Designing a minibinder against a DUF2617 family protein

The target is a DUF2617 family protein from the Terrabacteria group.

Target sequence: MTSAAPGPDPHQLHPDHLPTPFTAAEIRAGCPPGRTLRFRIERAGEEPMIRVSRYAEVDGEGAVQESWAEDLDGGGLSEPERERSTWLELQEHASFPRAITERGEEELSIPSGRFACLRYTRTDPDAVWRFWFARELPGQPVRYEREVSGEIVFSAILIDNTP

Starting binder sequence: SRLVLFFSFSFLSLRLRAGDAEVVASEAMNGKVRVKRRGIKRFSRRDRREFARKLREFFPSRDPEVRRIVRELLSDD

Predicted structure:
């Protein structure tokens, strides 16, 4: 038995980057219209809040996402913002330079579930970012955080995903 | 609506808005920064300082867009 001939890896968008956790096609398949994600956001020196992201409109080329902030009691903190992106642009956002990024595997237990994840750790001059992409939830990471001088100053954890 | 720090699919965003004045800084997961601004001088000095402080804390400090907007926010009127 022969595997398919090697062709361009659809996860590899740039030769000097790591492969992306999902292809554009996988993101499209995982993000039907109405998919709504809620993240608990913690920021150093600020009250926790909820970030809501919804795929308001989708088609073969891309999606319109609506995003807004709520307090922990569900009160609106901001008006919704809308952003149109192609599926390829969404894949591109998780294309990290190999020179500054390490990738690993990690099982993650968070309020929304237990997930087998790919974790990307990007080391900038002044900060470290970590992004956990759950293999079963194509699209946005289910957890992400920013560390400065050994301290987590921003974190987001998925608390709900409504398909 | 006041100063809000949040994360959407591809961006960490920091937004300050009052009437038709607005400043929004966004960073995608891949590190690309974008800044939209209109009417920055209409914000109080206190609000501009707080926005600049959060930019320095949560955004890449060496990025040219970040440096430019911080300088603009902190300049005298």
């Amino acid at each position: 038995m022969t595997s398919a001939a090697p062709g361009p890896d659809p996860h590899q968008l740039h030769p000097d980057h790591l492969p992306t956790p999902f292809t554009a096609a996988e993101i499209r398949a995982g993000c039907p219209p109405g998919r709504t994600l809620r993240f608990r956001i913690e920021r150093a020196g600020e009250e926790p809040m909820i970030r809501v992201s919804r795929y308001a409109e989708v088609d073969g080329e891309g999606a319109v996402q609506e995003s807004w902030a709520e307090d922990l009691d569900g009160g609106g903190l901001s008006e919704p913002e809308r952003e149109r992106s192609t599926w390829l642009e969404l894949q591109e956002h998780a294309s990290f330079p190999r020179a500054i990024t390490e990738r690993g595997e990690e099982e993650l237990s968070i309020p929304s579930g237990r997930f087998a994840c790919l974790r990307y750790t990007r080391t900038d001059p002044d900060a470290v970012w970590r992004f956990w992409f759950a293999r079963e939830l194509p699209g946005q990471p289910v957890r992400y955080e920013r560390e400065v001088s050994g301290e987590i100053v921003f974190s987001a954890i998925l608390i709900d995903n409504t398909p | 609506s006041r100063l809000v720090l949040f994360f959407s699919f591809s961006f960490l965003s920091l937004r300050l808005r009052a009437g038709d004045a607005e400043v929004v800084a966004s960073e995608a997961m891949n590190g690309k920064v974008r800044v939209k601004r209109r009417g920055i001088k209409r914000f109080s000095r206190r609000d501009r300082r707080e926005f600049a402080r959060k930019l320095r804390e949560f955004f890449p400090s060496r990025d040219p867009e970040v440096r430019r907007i911080v300088r603009e926010l902190l300049s005298d009127d």

All structures and binding effects described here are computed, not measured.

The first step is F9Y, in a binder loop where Phe9 rests against the target's Gln65. Compared with the starting design, our initial reference, is this change beneficial, detrimental, or neutral?

Prediction: Neutral. Tyr9 keeps the same contact, so its added hydroxyl seems to offer little. The reference stays.

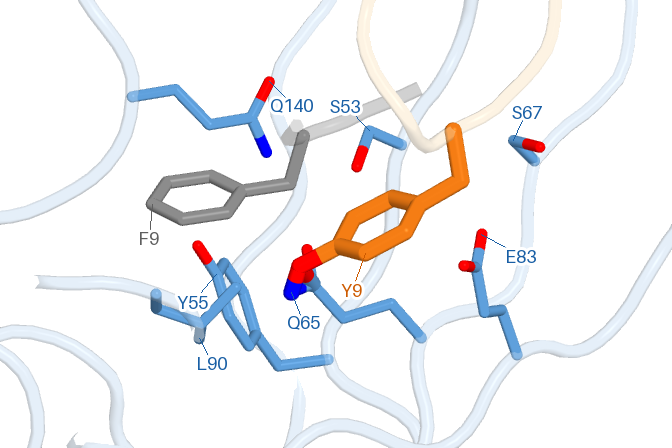
F9Y near target Gln65, Ser67 and Glu83, with the old side chain gray, the new one orange and target residues blue. In every panel, a dashed line is a polar contact in that particular model; the discussion ignores those that don't recur across predictions.

The binder's strand residue Ala28 touches target His93, helical Glu57 hydrogen-bonds through its backbone to target Arg146, and loop residue Phe59 grazes that arginine. I'm curious: does A28Q/E57L/F59Y hold the target more firmly than the reference does?

Prediction: No, less firmly. Gln28 and the Tyr59 backbone add hydrogen bonds to His93 and Arg146, respectively. However, the binder's Phe11 leaves His93 and its Glu50 nears the target's like-charged Glu46, which may outweigh those gains.

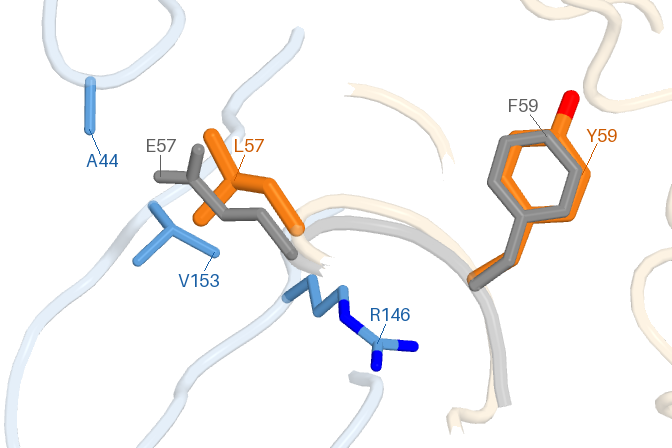
E57L and F59Y, with target Ala44, Arg146 and Val153.

In a binder loop, Ser61 hydrogen-bonds to the target's Asp126. Does S61R improve complementarity at the interface?

Prediction: No, binding is essentially unchanged. Arginine could form a salt bridge, but Arg61 only brushes Asp126. A nearby opposite charge does not guarantee a useful pairing, and the change is not kept.

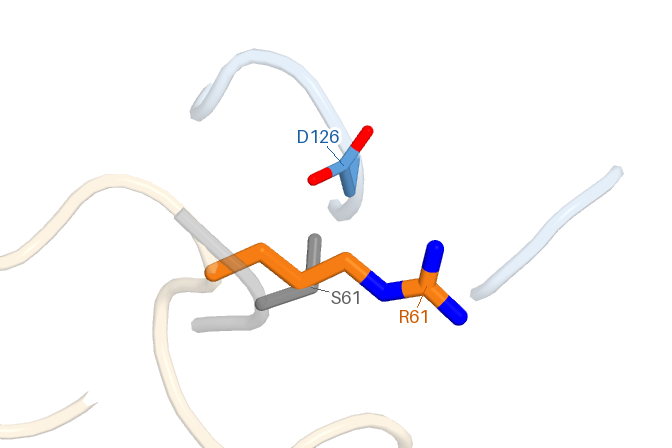
S61R beside target Asp126.

The binder's loop residue Met29 nestles among target His93, Phe96, Phe131, Phe133 and Pro141, while its backbone hydrogen-bonds to target Arg122. Which label fits M29S: beneficial, detrimental, or neutral?

Prediction: Detrimental, by a wide margin. The binder can no longer be placed reliably on the target. A small, polar serine probably leaves this aromatic pocket unfilled, suggesting that Met29 is an anchor.

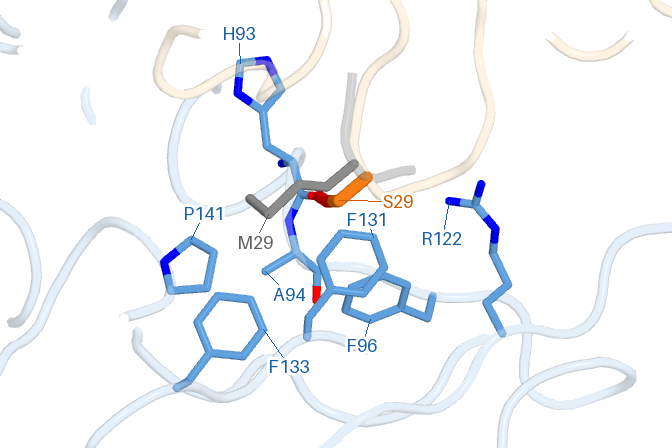
M29S among target His93, Phe96, Phe131, Phe133 and Pro141.

Along one binder loop, Leu5 touches and backbone-bonds to target Arg43, Ser8 skims target Arg51 and Ser67, and Phe9 meets target Gln65. Would you expect L5P/S8A/F9Y to bind more firmly than the reference?

Prediction: No, much less firmly, and no dependable bound arrangement emerges. F9Y alone is neutral, so suspicion falls on the other changes or the combination. Proline restricts the backbone and alanine removes a hydroxyl, but their effects cannot be separated.

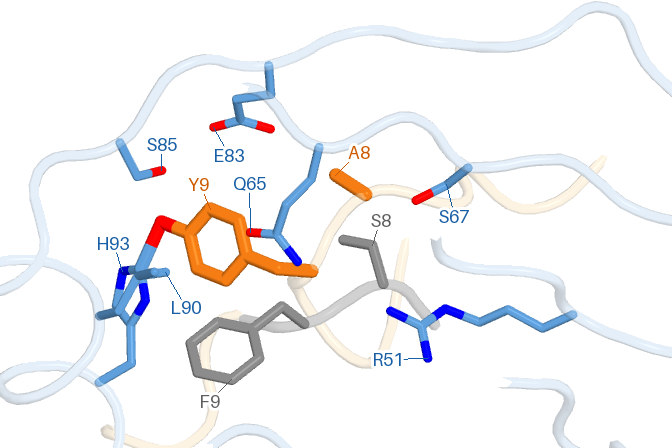
F9Y and S8A near target Arg51, Gln65, Ser67 and Glu83.

Besides Leu5 at target Arg43, the binder has Phe7 against target Tyr144 and Phe154, with a backbone bond to target Arg51. Its strand residue Leu12 contacts target Trp129 and Phe154. Does L5N/F7I/L12V make a better fit?

Prediction: No, binding worsens. Val12 keeps its partners, but Asn5 and Ile7 lose theirs, with Ile7 moving to target Ser67. Reduced hydrophobic contact with the target's aromatic rings is a plausible cost.

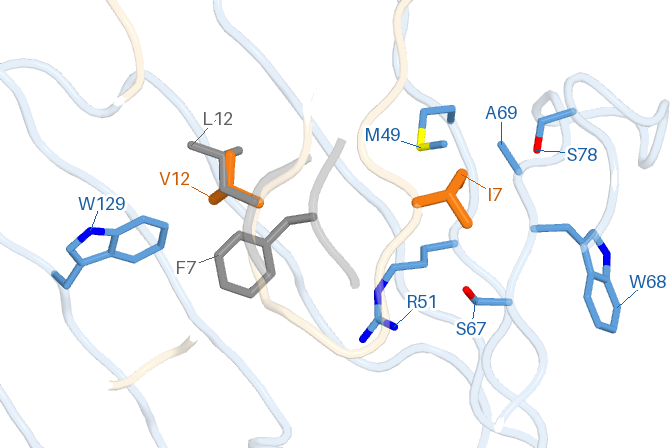
F7I and L12V, with target Arg51, Ser67 and Trp129.

On the binder's first strand, Phe11 touches target Glu83 and His93, and Arg15 forms a salt bridge with target Glu81. Its loop residue Asn30 hydrogen-bonds to the target backbone at Glu92 and His93. Choose a label for F11L/R15K/N30D: beneficial, detrimental, or neutral?

Prediction: Detrimental. Leu11 finds target Trp129, Phe131 and Tyr144, and Lys15 preserves the salt bridge, but Asp30 loses the hydrogen bonds. Aspartate lacks asparagine's side-chain donor and brings a negative charge near Glu92, making it a reasonable suspect.

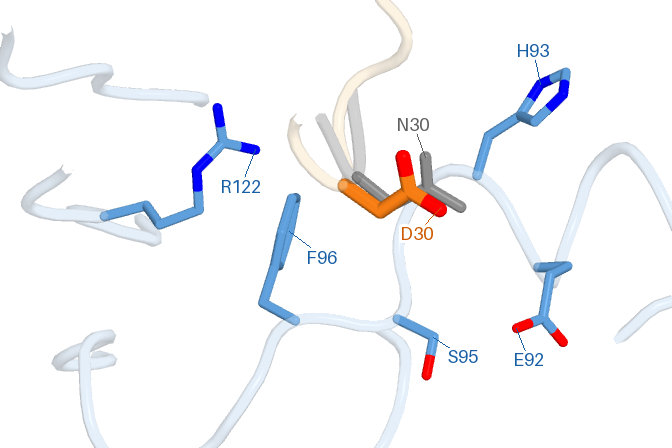
N30D near target Glu92, His93 and Arg122.

The binder's strand residue Glu27 pairs with target Arg122, though it also lies near target Asp124. Leu5 sits at target Arg43, and Met29 fills its pocket. I'd welcome your view: does L5S/E27K/M29F tighten the hold?

Prediction: No, it loosens it. Phe29 retains the pocket contacts and adds target Ala94, so the ring appears to fit. Ser5 loses steady contact, however, and Lys27 puts a positive charge beside Arg122. Either could mask what phenylalanine offers.

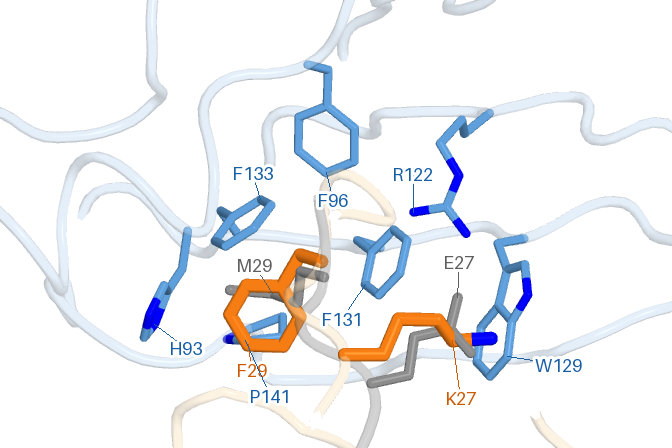
M29F and E27K, with target His93, Phe96, Arg122 and Phe131.

The binder's Glu27 and helical Lys54 form salt bridges with target Arg122 and Glu46, respectively, while its Phe59 lightly touches target Arg146. Does E27W/K54R/F59Q improve complementarity?

Prediction: No, binding stays about the same. Arg54 maintains the bridge to Glu46, while Trp27 and Gln59 make no lasting target contact. The Glu27 bridge seems dispensable, perhaps because nearby target Asp124 offsets its attraction. The reference stands.

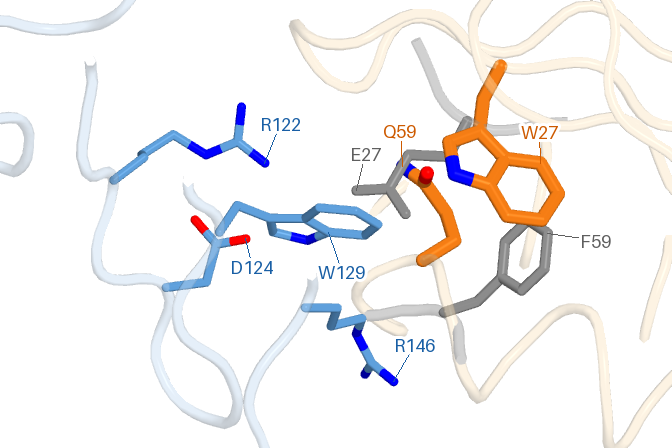
E27W and F59Q, with target Arg122, Asp124, Trp129 and Arg146.

Recall the binder's Met29 in the aromatic pocket, Lys54 paired with target Glu46, and Glu57 backbone-bonded to target Arg146. Is M29V/K54V/E57L beneficial, detrimental, or neutral?

Prediction: Strongly detrimental, with no trustworthy placement of the binder. Valine is hydrophobic but short and branched, and may fail to reach into the pocket. That would agree with M29S, although losing the Lys54 charge could also matter.

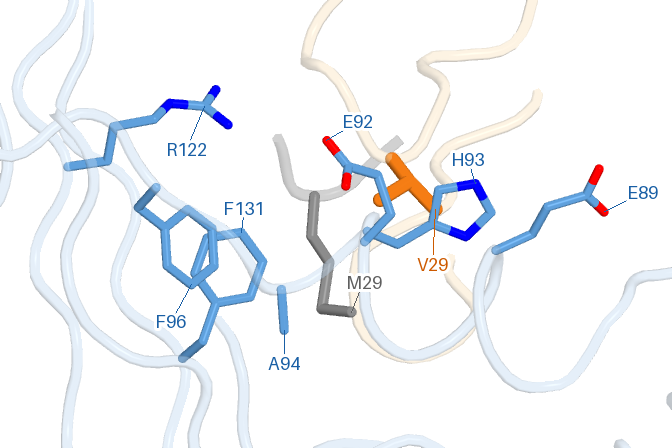
M29V laid onto the earlier design's pose, with target His93, Phe96, Arg122 and Phe131.

Return to the binder's Phe9, lying against target Gln65. What do you think: does F9P leave the target bound more firmly than the reference does?

Prediction: Yes, more firmly. The binder shifts, and Pro9 touches target Gln65, Ser67 and Glu83. The binder's Phe7 gains a backbone bond to Ser67, and its Ser10 a hydrogen bond to Glu83. Proline may hold the loop in a shape that suits these target strands, which swapping one aromatic ring for another would not do. F9P joins the reference.

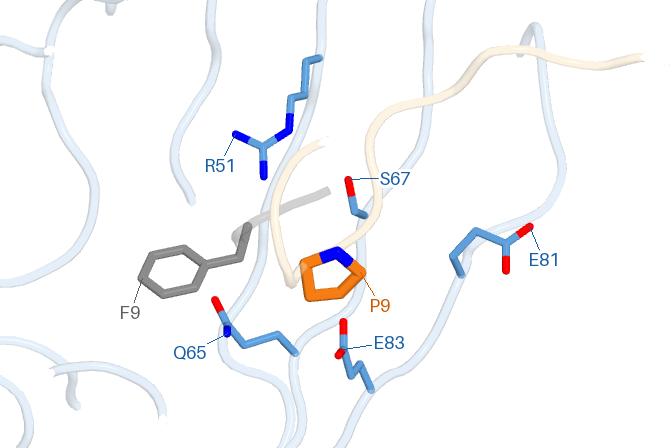
F9P with target Arg51, Gln65, Ser67, Glu81 and Glu83.

In this new reference, the binder's Glu27 still pairs with target Arg122, helical Phe58 grazes target Arg146, and loop residue Arg62 lies against target Pro125. Does E27L/F58Y/R62D improve the match between the surfaces?

Prediction: Yes, binding improves. Leu27 has no steady partner, Tyr58 makes only glancing contacts, and Asp62 stays at Pro125. The binder's Ser8 and Ser61 gain backbone bonds to target Arg51 and Asp126, respectively, so the benefit may be indirect. No single change can be credited, and all three are carried forward.

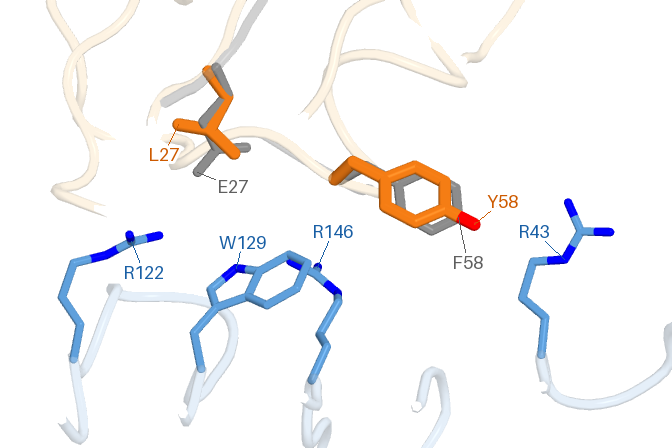
F58Y and E27L, with target Arg43, Arg122, Trp129 and Arg146.

The binder's Ser61 now bonds to target Asp126 through both backbone and side chain. How would you label S61K: beneficial, detrimental, or neutral?

Prediction: Detrimental. Lys61 forms a salt bridge with Asp126, but the serine's hydrogen bonds disappear and the binder's Asp62 leaves target Pro125. This loop may now have more to lose than when S61R proved neutral. Neither long, basic side chain improves on serine.

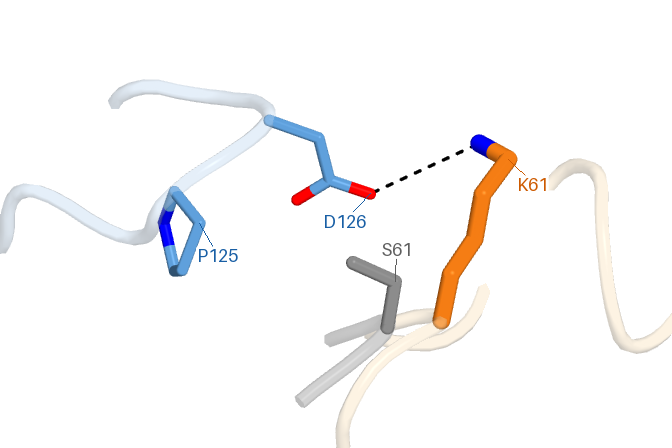
S61K beside target Pro125 and Asp126.

The binder's Phe6 leans on target Glu81, and Ala28 on target His93. Its Phe7 touches target Arg51 and Phe154 and backbone-bonds to target Arg51 and Ser67. I wonder, does F6M/F7E/A28G give a firmer hold?

Prediction: No, a weaker one. Glu7 gains a salt bridge to target Arg43 but loses the backbone bonds, Met6 only skims Glu81, and Gly28 leaves His93. The new charge pair apparently cannot repay these losses.

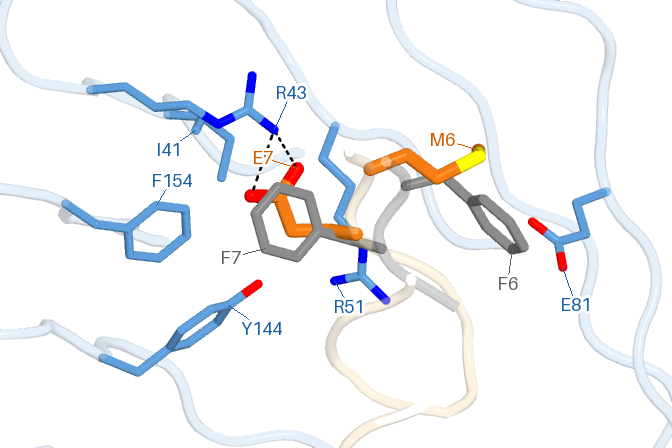
F7E and F6M, with target Arg43, Arg51, Glu81 and Phe154.

The binder's Arg15 pairs with target Glu81, and its Glu57 backbone bonds to target Arg146. Its Asn30 hydrogen-bonds to the target backbone at Glu92, His93 and Ser95 and touches target Phe96. Does R15K/N30R/E57D improve complementarity?

Prediction: No, binding worsens. Lys15 and Asp57 preserve their links, and Arg30 adds a salt bridge to Glu92. Yet Arg30 gives up the Ser95 bond and the Phe96 contact. Compact asparagine may suit this site better, though it is never changed alone.

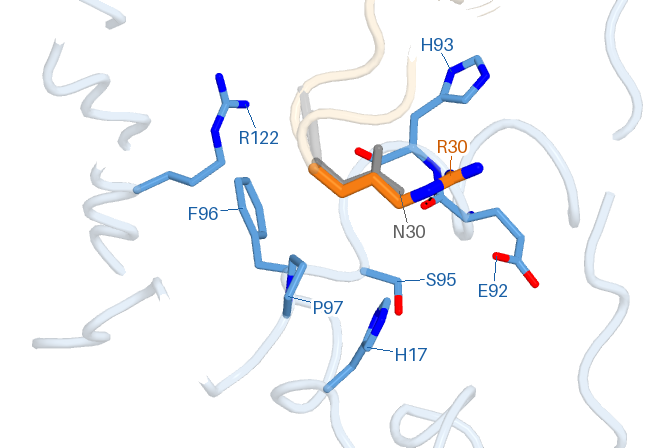
N30R with target Glu92, His93, Ser95 and Phe96.

By now the binder's Phe11 sits against target Trp129, Phe131 and Tyr144, while Ala28 still meets target His93. Pick a label for F11I/A28F: beneficial, detrimental, or neutral?

Prediction: Beneficial. Both new residues keep the same partners. The nearby binder loop rearranges, bringing Phe6 onto target Ile41 and Met49 as Phe7 leaves target Phe154. Isoleucine may fit the aromatic cluster more comfortably, and Phe28 may cover more of His93. The pair enters the reference together.

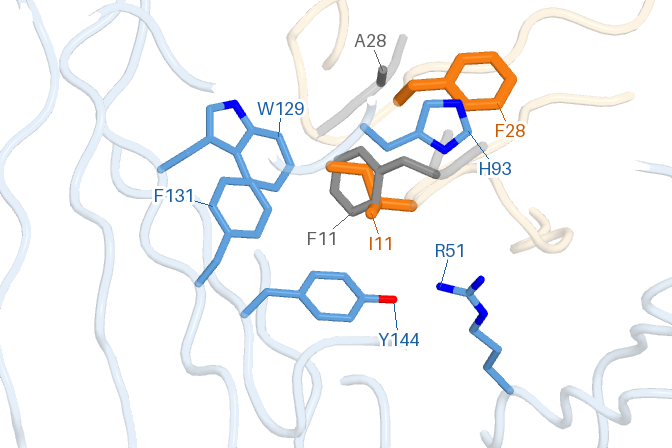
F11I and A28F, with target His93, Trp129, Phe131 and Tyr144.

The binder's Phe28 now lies against target His93, and its Tyr58 brushes target Arg43 and Arg146. I'd value your guess: does F28S/Y58F bind more firmly than the reference?

Prediction: No, far less firmly. Ser28 hydrogen-bonds to His93, but the binder shifts and its Phe6 loses target Ile41 and Met49. As with Gln28, a polar bond to this histidine comes without any overall gain. Losing the ring at 28 may be responsible, but the missing hydroxyl at 58 cannot be excluded.

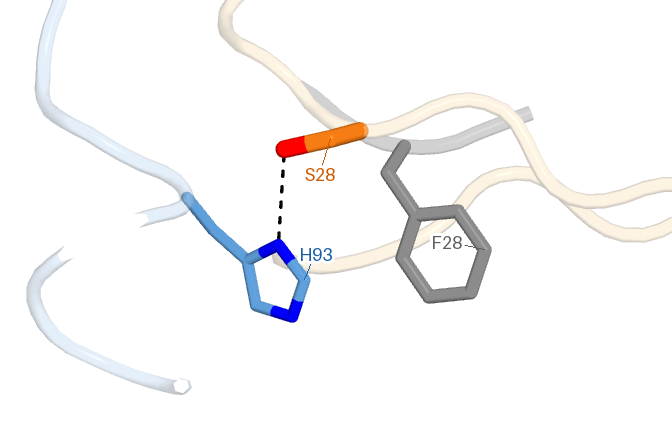
F28S beside target His93.

The binder's Leu5 now touches target Ser78, and its Glu57 backbone bonds to target Arg146. Its Ser8 hydrogen-bonds to target Arg51, Ser53 and Ser67 and touches target Gln65. Does L5W/S8G/E57L make the interface more complementary?

Prediction: No, binding is about the same. Trp5 reaches target Arg43, Met49 and Phe154 and hydrogen-bonds to target Glu46. Gly8 has only a backbone bond to Arg51, and the binder's Phe6 loses its hold on target Ile41 and Met49. Leu57 keeps the Arg146 bond. Gains and losses may cancel, and the reference stays.

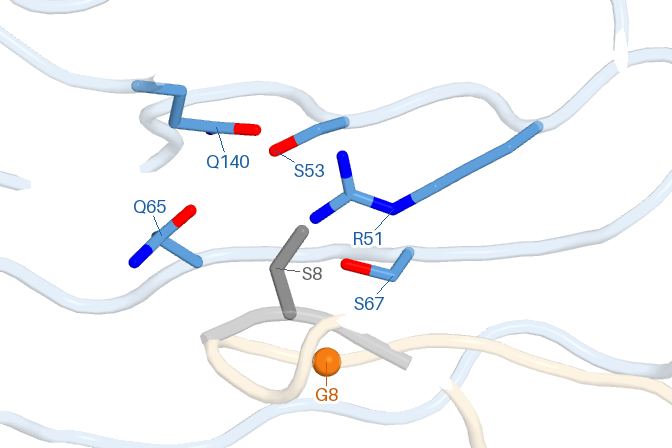
S8G with target Arg51, Ser53, Gln65 and Ser67.

The best design therefore carries F9P/F11I/E27L/A28F/F58Y/R62D. It is predicted to bind far better than the start, with a confidently modelled interface.

Final binder sequence: SRLVLFFSPSILSLRLRAGDAEVVASLFMNGKVRVKRRGIKRFSRRDRREFARKLREYFPSDDPEVRRIVRELLSDD

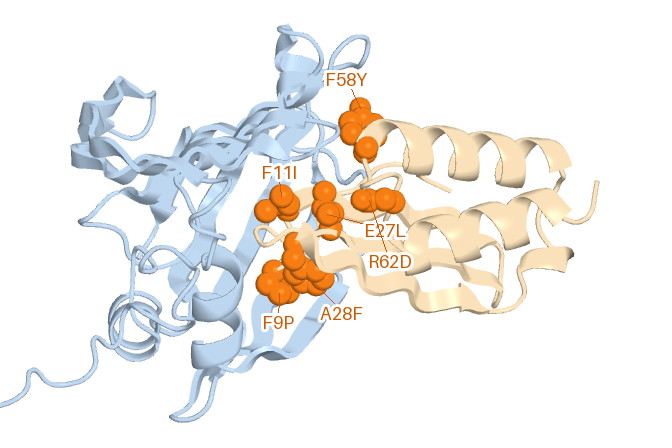
The whole final complex, with the target pale blue, the binder pale orange and side chains that differ from the start as orange spheres.

What does this target want from a binder? The predictions favor a long hydrophobic side chain at binder position 29, with methionine filling the pocket of target His93, Phe96, Phe131, Phe133 and Pro141. Beside it, they favor Phe28 against His93 and Asn30 bonding to the target backbone. The binder's Ile11, Leu12 and Leu27 cover the target's aromatic surface around Trp129, Phe131, Tyr144 and Phe154, although support for these residues comes from combined changes.

In the binder's early loop, the predictions favor proline at 9, the one improvement traced to a single change, with Phe6 against target Ile41 and Met49 and Ser8 bonding to the target's strands. Around the edge, the favored design keeps binder Arg15 and Lys54 opposite target Glu81 and Glu46, a backbone bond from binder position 57 to target Arg146, and small Ser61 at target Asp126.

The predictions argue most strongly against a short side chain at binder position 29. More tentatively, they discourage charge at 30, lysine at 27, small or polar residues at 28, and trading existing hydrogen bonds or hydrophobic contact for a new salt bridge.